Substitutions in a minibinder against a thiol peroxidase

The target was thiol peroxidase from Vaginella massiliensis.

Target sequence: MEEMEQPIDVQITFKGEEVRTKGIFTRVGAFAHDFSLPDSNGKMISLSDFKGKKVVLNIFPKINTPVCAASVRKFNEEATKLTDTVVINISKDSQEEIANFCAAEGIDNVYTLSAANDNDFELNYGVGITTEPLEGLFARVVIVLNRRHEIFHQEVVPKIEQEPDYEKALAVLKEIE

Starting binder sequence: MSRRERERERFRRLRRERFRELLRYLRFYIREYLRGNRSEYTREMIEILIRELIFLGEEMAAD

Co-folded model of the target and the binder:
């Protein structure tokens, strides 16, 4: 008997192998859960700090890998072209790893936050991977919020080793308030 | 209707669709549970769906 279809979970793979999460599913049509996570300096940054601004959440497994790094660089560049918009990178990387990456790559137009010591973000967004080899890291997810922090776009990238659809996320940003 | 008003109406439609979809999935997993599929996955999905429906319902009531 074939494995049962997961009616609400997005099917995710890494190098052809199944990846499971703690129930990641589309949240378009919901308010974004608040969170408070440290930046590279330990300053706590909350989603609610940006009420009134549009937000892009760029969620990924590990910043020092080619695809994650590419996404951070792409959104860092795009942030210079956006008005009233904040980009927030979120991963399980330590504050030190984030600081080293951002300094080396010149990432200074976006917020980059560590969820290494936080369980609430992972639970509320369902992004935590439960299967090897990436257990404990996050799936690749891009979320776009309007100024009320309502979710208008969520991409769960089905092959974790592939980049997200930047053009679709940016197109949604142009359409929403 | 203003652009802001159109967006709020669009969001409310999306939220209603989301609510119906979550309810449909919850009914599916409850039926699986009652038919004897009492796996940890089924139980976790029921919990997750209930929690999300409560969160969504609270936001709908505040709106």
């Amino acid at each position: 008997m074939e494995e049962m279809e997961q009616p609400i979970d997005v099917q995710i793979t890494f190098k052809g192998e199944e990846v499971r999460t703690k129930g990641i599913f589309t949240r378009v049509g919901a308010f974004a859960h608040d969170f408070s996570l440290p930046d590279s300096n330990g300053k706590m940054i909350s989603l609610s700090d940006f009420k009134g601004k549009k937000v892009v959440l760029n969620i990924f497994p590990k910043i020092n890998t080619p695809v994650c790094a590419a996404s951070v660089r792409k959104f860092n560049e795009e942030a210079t072209k956006l008005t009233d918009t904040v980009v927030i990178n979120i991963s399980k990387d330590s504050q030190e790893e984030i600081a080293n990456f951002c300094a080396a790559e010149g990432i200074d137009n976006v917020y980059t936050l560590s969820a290494a010591n936080d369980n609430d973000f992972e639970l509320n967004y369902g992004v935590g991977i439960t299967t090897e080899p990436l257990e404990g890291l996050f799936a690749r997810v891009v979320i776009v919020l309007n100024r009320r922090h309502e979710i208008f776009h969520q991409e769960v990238v089905p092959k974790i080793e592939q980049e997200p659809d930047y053009e679709k996320a940016l197109a949604v940003l142009k359409e929403i308030e | 209707m203003s652009r802001r008003e159109r967006e709020r109406e669009r969001f409310r439609r999306l939220r209603r669709e989301r609510f119906r979809e979550l309810l449909r999935y919850l009914r599916f997993y409850i039926r699986e549970y009652l038919r004897g599929n009492r796996s940890e996955y089924t139980r976790e999905m029921i919990e997750i769906l209930i929690r999300e429906l409560i969160f969504l319902g609270e936001e709908m009531a505040a709106d």

All structures and binding effects described here are computed estimates that would need confirming by experiment.

In the computational screen, R8Q was predicted to leave binding about unchanged. Arg8, on the binder's first helix, had formed a salt bridge with the target's Glu150 while sitting near the like-charged Arg148. Glutamine only grazed Arg148. Losing an attraction and a repulsion together may have evened out, and the starting design remained the parent sequence.

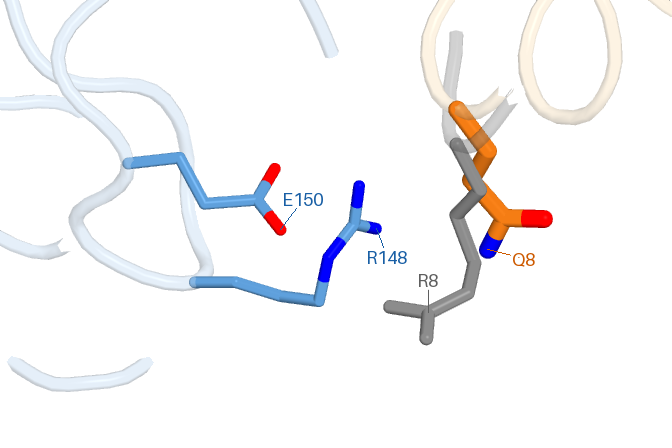
R8Q beside target Arg148 and Glu150, with the old side chain in gray, the new one in orange and target residues in blue. These views use one predicted model apiece and draw its polar contacts as dashes; the description keeps to bonds found in a majority of the models.

For the E7Y variant, the computed verdict was a much better binder. Glu7, on the first helix, had hydrogen-bonded to the target's Asn146 and the backbone of Glu177. Tyrosine kept the Asn146 bond, added one to Glu150 and lay against Glu150 and Phe152, while the binder's Arg15 gained a salt bridge to Glu150 and a bond to the Gly29 backbone. A neutral ring plausibly suited this acidic, partly aromatic patch better than a carboxylate. E7Y was carried forward.

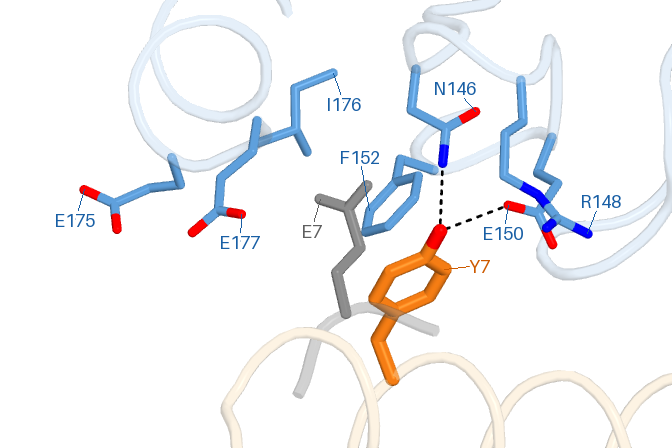
E7Y with target Asn146, Glu150, Phe152 and Glu177.

With F11L, E44Q and D63E in place, the binder was predicted to fall far short of the parent sequence. No reliable bound arrangement emerged. In the parent, Phe11 had covered the target's Val28, Gly29 and Glu150 through Phe152, Glu44 on the second helix had paired with target Lys22, and the terminal Asp63 had no lasting contact. Shrinking the ring or neutralizing the salt bridge could have been responsible, but neither was tested alone.

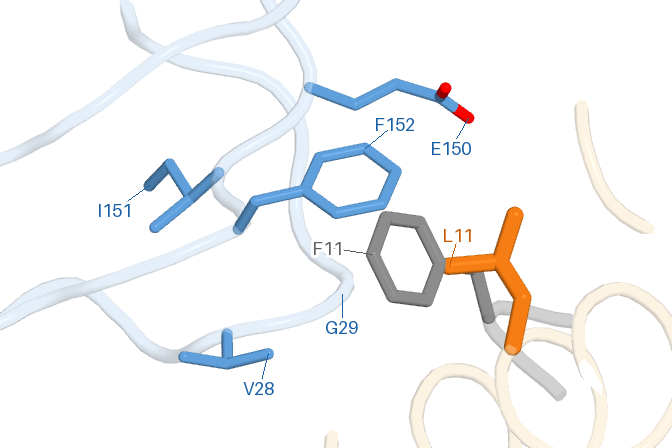
F11L with target Val28, Gly29, Glu150, Ile151 and Phe152.

Introduced into the binder, L22Y gave a much lower predicted affinity. Leu22, on the first helix, had only brushed the target's Ile24. Tyrosine reached target Phe25 and hydrogen-bonded to the Thr26 backbone, but the binder's Tyr7, Arg18 and Tyr25 each lost an interaction. The larger ring may have made its contacts at the expense of the surrounding fit.

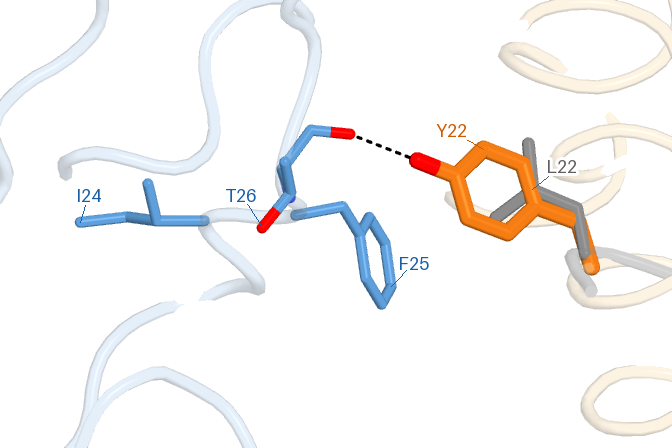
L22Y with target Ile24, Phe25 and Thr26.

When R18Q, F28V and F55I were combined, predicted binding dropped sharply. Gln18 traded arginine's hydrogen bond to the target's Phe25 backbone for one to Val28. Valine at binder position 28 lost the ring's hold on target Met4 through Pro7, and Ile55 gave up target Phe31 and scarcely reached His33. The binder also shifted on the target. Removing aromatic surface from both helices was a likely cause, though the substitutions could not be judged separately.

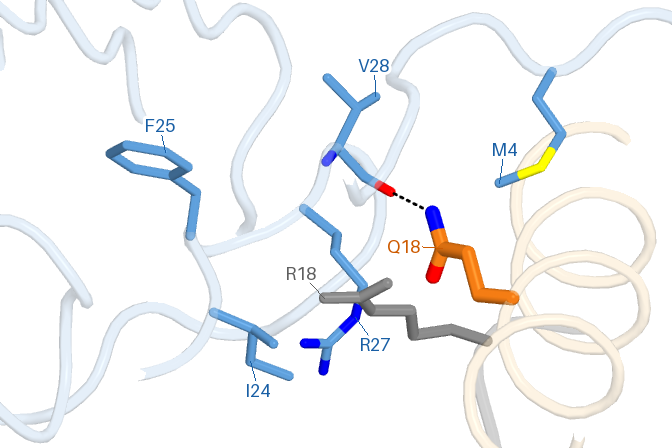
R18Q with target Ile24, Phe25, Arg27 and Val28.

With R18F engineered into the binder, the target was predicted to find it a tighter partner. Arg18, midway along the first helix, had bonded to the target's backbone but lay close to the positive Arg27. Phenylalanine gave up that bond and rested against target Ile24 and Arg27, probably replacing charge repulsion with useful nonpolar contact. The binder's Tyr29 and Tyr41 also gained hydrogen bonds to target Gln6. R18F joined E7Y in the parent sequence.

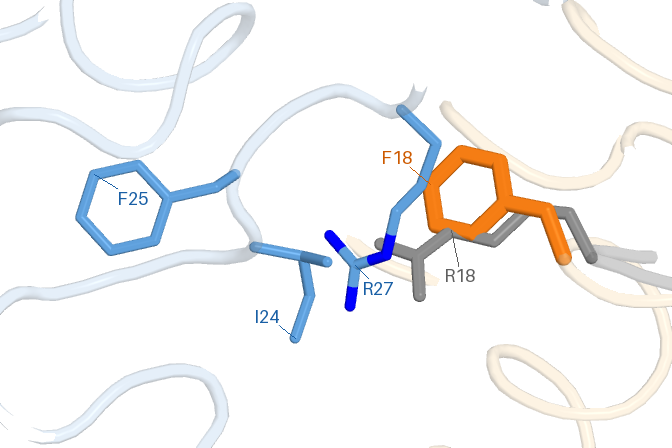
R18F with target Ile24, Phe25 and Arg27.

The screen predicted that Y29K, N37Y and Y41H together would make little difference to binding. Both original tyrosines had bonded to the target's Gln6, with Tyr29 also touching Pro7 and Tyr41 touching Lys22. Their replacements made no persistent contact, and position 37, in the binder's loop, made none before or after. These interactions appeared dispensable, although a new bond from binder Arg3 to the target's Glu175 backbone may have compensated. The parent sequence was kept.

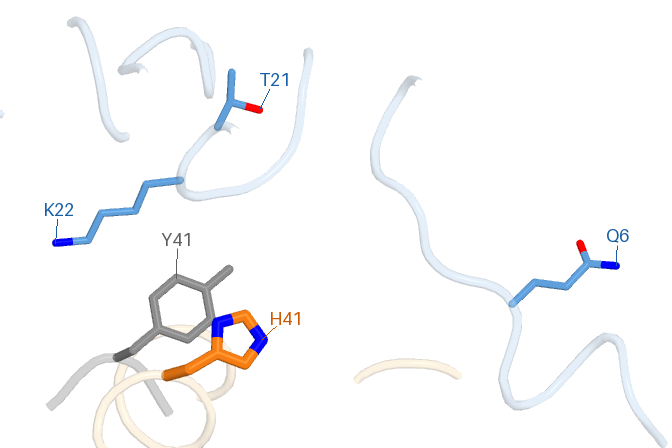
Y41H with target Gln6, Thr21 and Lys22.

For F55R, the modelled verdict was an impaired binder. Phe55, on the second helix, had lain against the target's Phe31 and His33. Arginine kept both contacts and added hydrogen bonds to His33 and the Phe31 backbone. However, the binder shifted, its Phe11 left target Val28, and its Arg15 lost Gly29 and Glu150. The local gains apparently did not cover the losses along the first helix.

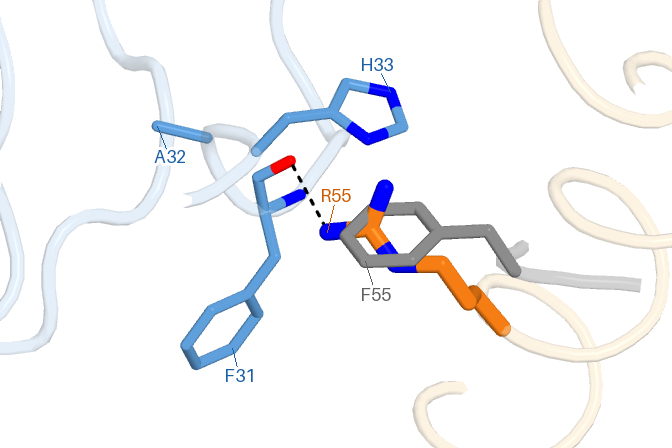
F55R with target Phe31, Ala32 and His33.

Carrying R8H, E44R and E59L, the binder greatly underperformed the parent sequence in the model. His8 lost contact with the target's Arg148, while Leu59 stayed against Phe31 as glutamate had. Arg44 abandoned the salt bridge to target Lys22 and met Asp120 and Leu123 instead, with the binder sitting differently. Reversing a charge that had complemented Lys22 was a plausible cause, but it was not isolated.

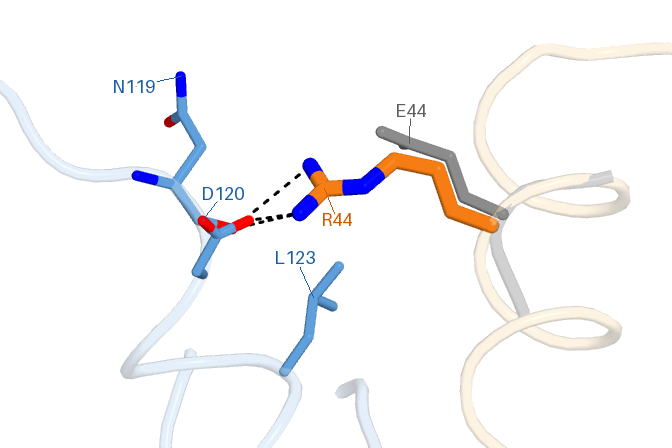
E44R with target Asn119, Asp120 and Leu123, the old binder laid onto the new pose.

Introduced together, R4Q, F11W and Y41I reduced the computed affinity. Gln4 made a hydrogen bond to the target's Glu177 where arginine had been unengaged, and Ile41 lost tyrosine's contacts with Gln6 and Lys22. Trp11 reached target Phe31 and bonded to the Ile151 backbone but left Val28. The binder moved, and its Arg15 again lost Gly29 and Glu150. Since Tyr41 had been replaced earlier without evident cost, the bulky tryptophan was the likelier suspect.

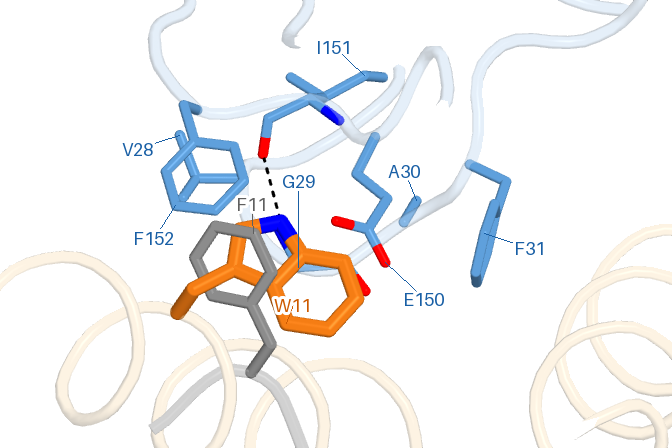
F11W with target Val28, Gly29, Phe31, Glu150, Ile151 and Phe152.

With Y25F, predicted binding stayed about where it was. Tyr25, on the first helix, had sat against the target's Pro7 and Ile24. Phenylalanine kept both and also touched Asp9, while the binder's Tyr29 lost its hold on Gln6 and Pro7. The ring seemed sufficient here without the hydroxyl, and the parent sequence stayed as it was.

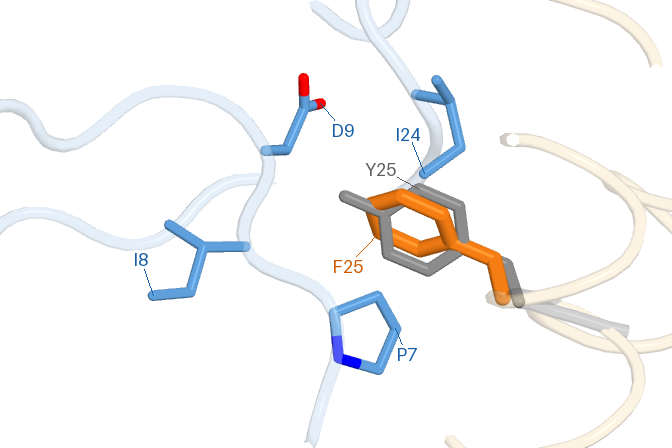
Y25F with target Pro7, Asp9 and Ile24.

Given L14D, the binder was expected to be a far looser partner for the target. Aspartate still touched the target's Val28, as leucine had, but the neighboring binder residues suffered: Phe11 lost Val28, and Arg15 lost Gly29 and Glu150. Pressing a carboxylate against a nonpolar side chain strips it of water without supplying a polar partner, which probably explained much of the drop.

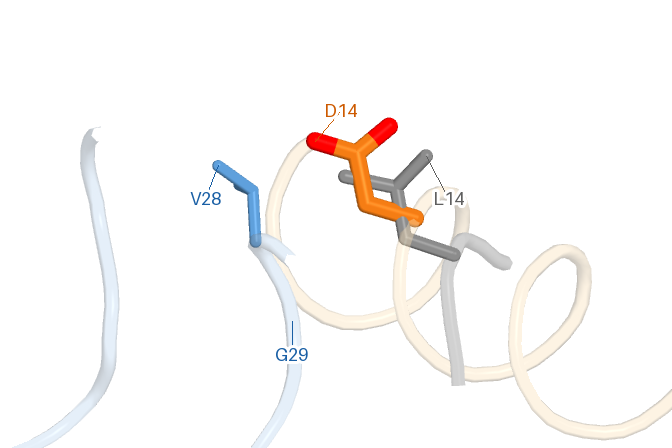
L14D with target Val28 and Gly29.

In the screen, Y25F, F28Y and E59Q together were predicted to strengthen binding. The binder's Phe25 again added contact with target Asp9, and Tyr28 lay along target Glu5, Gln6 and Pro7 just as phenylalanine had. Gln59, near the end of the second helix, stayed against target Phe31 and gained a hydrogen bond to its backbone, as an amide can do by donating to a carbonyl. Because Y25F alone had been neutral, the gain presumably involved F28Y, E59Q or the combination. All three entered the parent sequence.

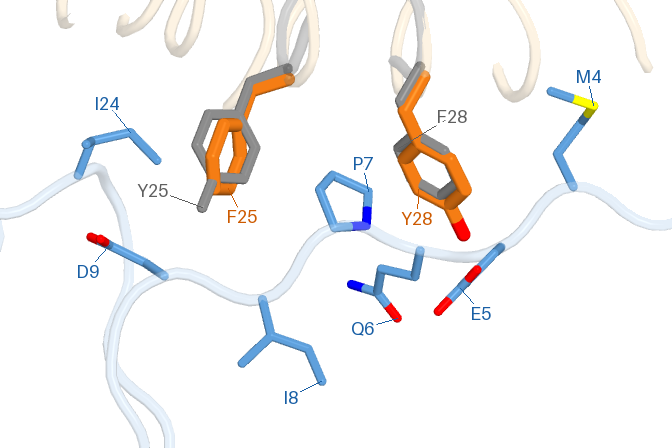
Y25F and F28Y with target Glu5, Gln6, Pro7, Asp9 and Ile24.

For the variant with Y7E, Y28F and I48H, the computed verdict was a severely impaired binder. Glu7 lost tyrosine's hydrogen bonds to the target's Asn146 and Glu150 and only skimmed Phe152. Phe28 kept the same target contacts and added Met4, while His48 stayed on Gly23 like isoleucine and also reached Leu123. Undoing the earlier gain at position 7 probably contributed, though the other substitutions could have shared the blame.

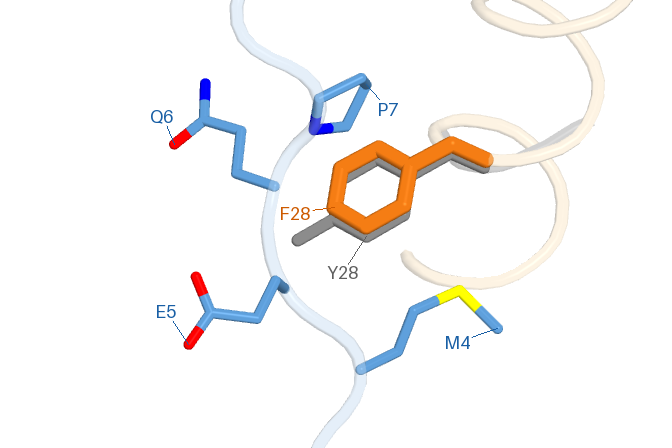
Y28F with target Met4, Glu5, Gln6 and Pro7.

With F55R placed in the updated parent sequence, the binder was predicted to roughly match it. Arginine again hydrogen-bonded to the target's His33 and Phe31 backbone, this time without the packing that phenylalanine had made against Phe31. The binder's Tyr7 lost its bonds to Asn146 and Glu150 but picked up target Val172 and Glu175. The effect of F55R evidently depended on the surrounding sequence, and it helped in neither setting, so Phe55 stayed.

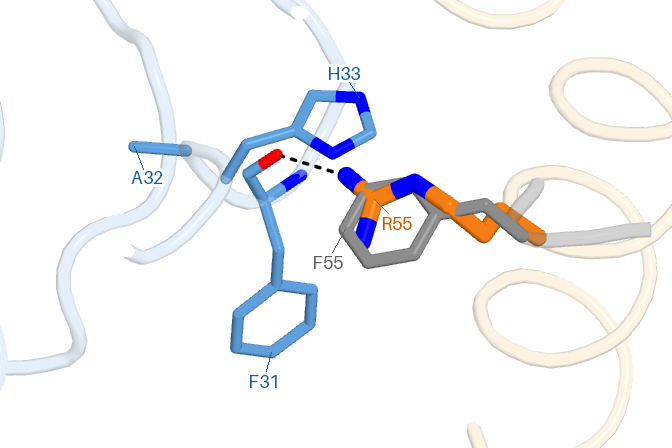
F55R in the updated parent, with target Phe31, Ala32 and His33.

Introduced alone, E21D largely conserved the predicted affinity. Glu21, on the first helix, had formed a salt bridge with the target's Arg27 while lying near the acidic Asp9. The shorter aspartate kept the bridge and avoided Asp9, but any relief was apparently too small to matter, and it was not adopted.

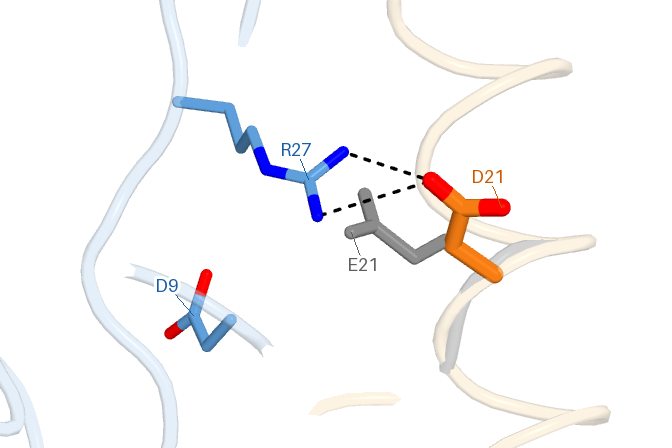
E21D with target Asp9 and Arg27.

With I48F, modelled binding went down steeply. Ile48, on the second helix, had rested on the target's Gly23. Phenylalanine left that spot and made only glancing contact with His33, Leu123 and Asn124, and contacts changed as far away as the binder's Tyr7 and Phe11. A glycine allows close approach to the backbone, which compact isoleucine may have exploited better than a rigid ring. The earlier His48 variant was consistent with that reading.

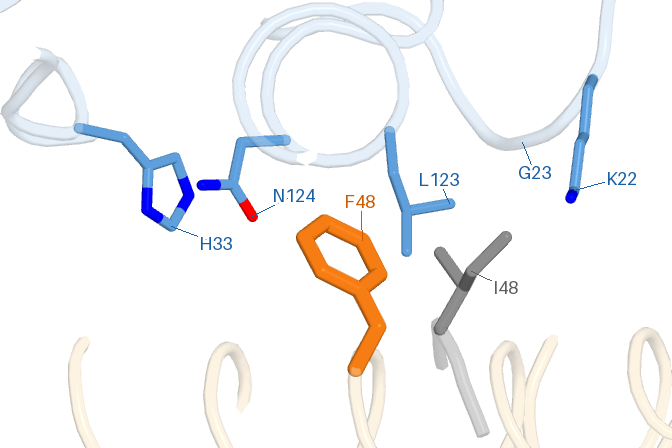
I48F with target Gly23, His33, Leu123 and Asn124.

With F11Y built in, the target was expected to find the binder a looser partner. Tyrosine retained phenylalanine's contacts with the target's Val28, Gly29 and Phe152 but lost Glu150 and Ile151, and it gained no hydrogen bond. An unpartnered hydroxyl may have kept the ring from settling fully into this site.

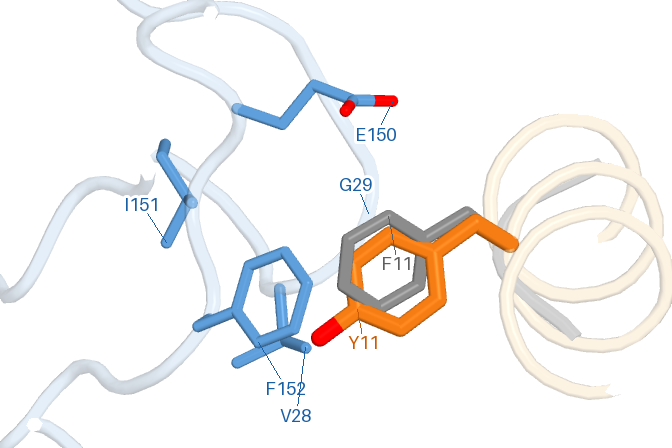
F11Y with target Val28, Gly29, Glu150, Ile151 and Phe152.

The screen predicted that R10I would leave binding essentially unchanged. Arg10, on the first helix, had made only marginal contact with the target's Val28, and isoleucine made no stable contact, suggesting a peripheral position. The binder's Tyr7 lost its bonds to Asn146 and Glu150 without evident cost, so those bonds were probably not the whole benefit of tyrosine. R10I was not kept.

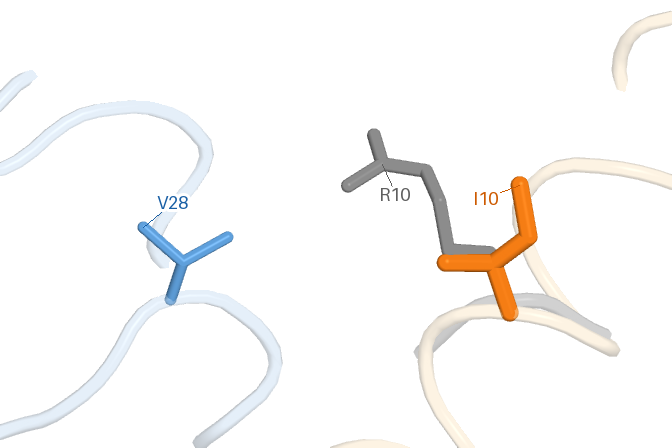
R10I with target Val28.

The best design overall carried E7Y, R18F, Y25F, F28Y and E59Q. It had a confidently modelled interface and was predicted to bind far better than the starting binder.

Final binder sequence: MSRRERYRERFRRLRREFFRELLRFLRYYIREYLRGNRSEYTREMIEILIRELIFLGEQMAAD

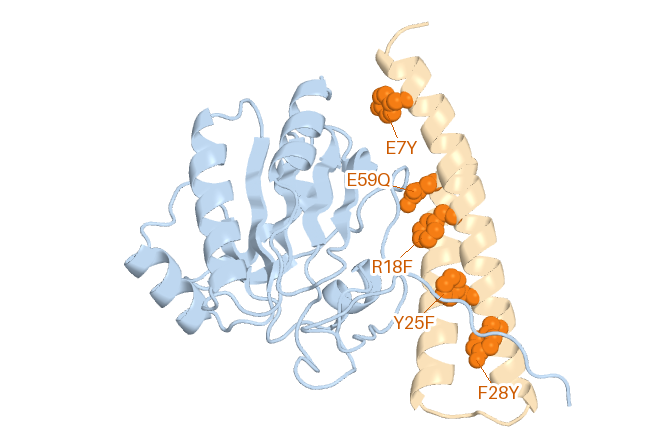
The final complex, with the target in pale blue, the binder in pale orange and side chains that differ from the start as orange spheres.

The predictions favored a largely aromatic and nonpolar face on the binder's first helix. That meant tyrosine at position 7 by the target's Asn146, Glu150 and Phe152, phenylalanine at 11 between target Val28 and Phe152, leucine at 14 on Val28, and phenylalanine at 18 against Ile24 and Arg27. The binder's Arg15 supported this face by pairing with target Glu150, and rings at 25 and 28 covered the target's loop around Pro7. On the second helix, the favored design placed Glu44 opposite target Lys22, a compact Ile48 on Gly23, and Phe55 and Gln59 by Phe31, although the evidence for positions 28, 44 and 59 came only from combined substitutions.

The predictions disfavored an acid at binder position 7 or 14, a positive charge at 18 facing target Arg27, and rings at 22 or 48. Every variant that replaced Phe11 also fared worse, while positions 8, 10, 21, 29, 37 and 41 appeared more forgiving. New hydrogen bonds alone were no guarantee of better predicted binding, which favored side chains that fit their own site without unseating the rest of the interface.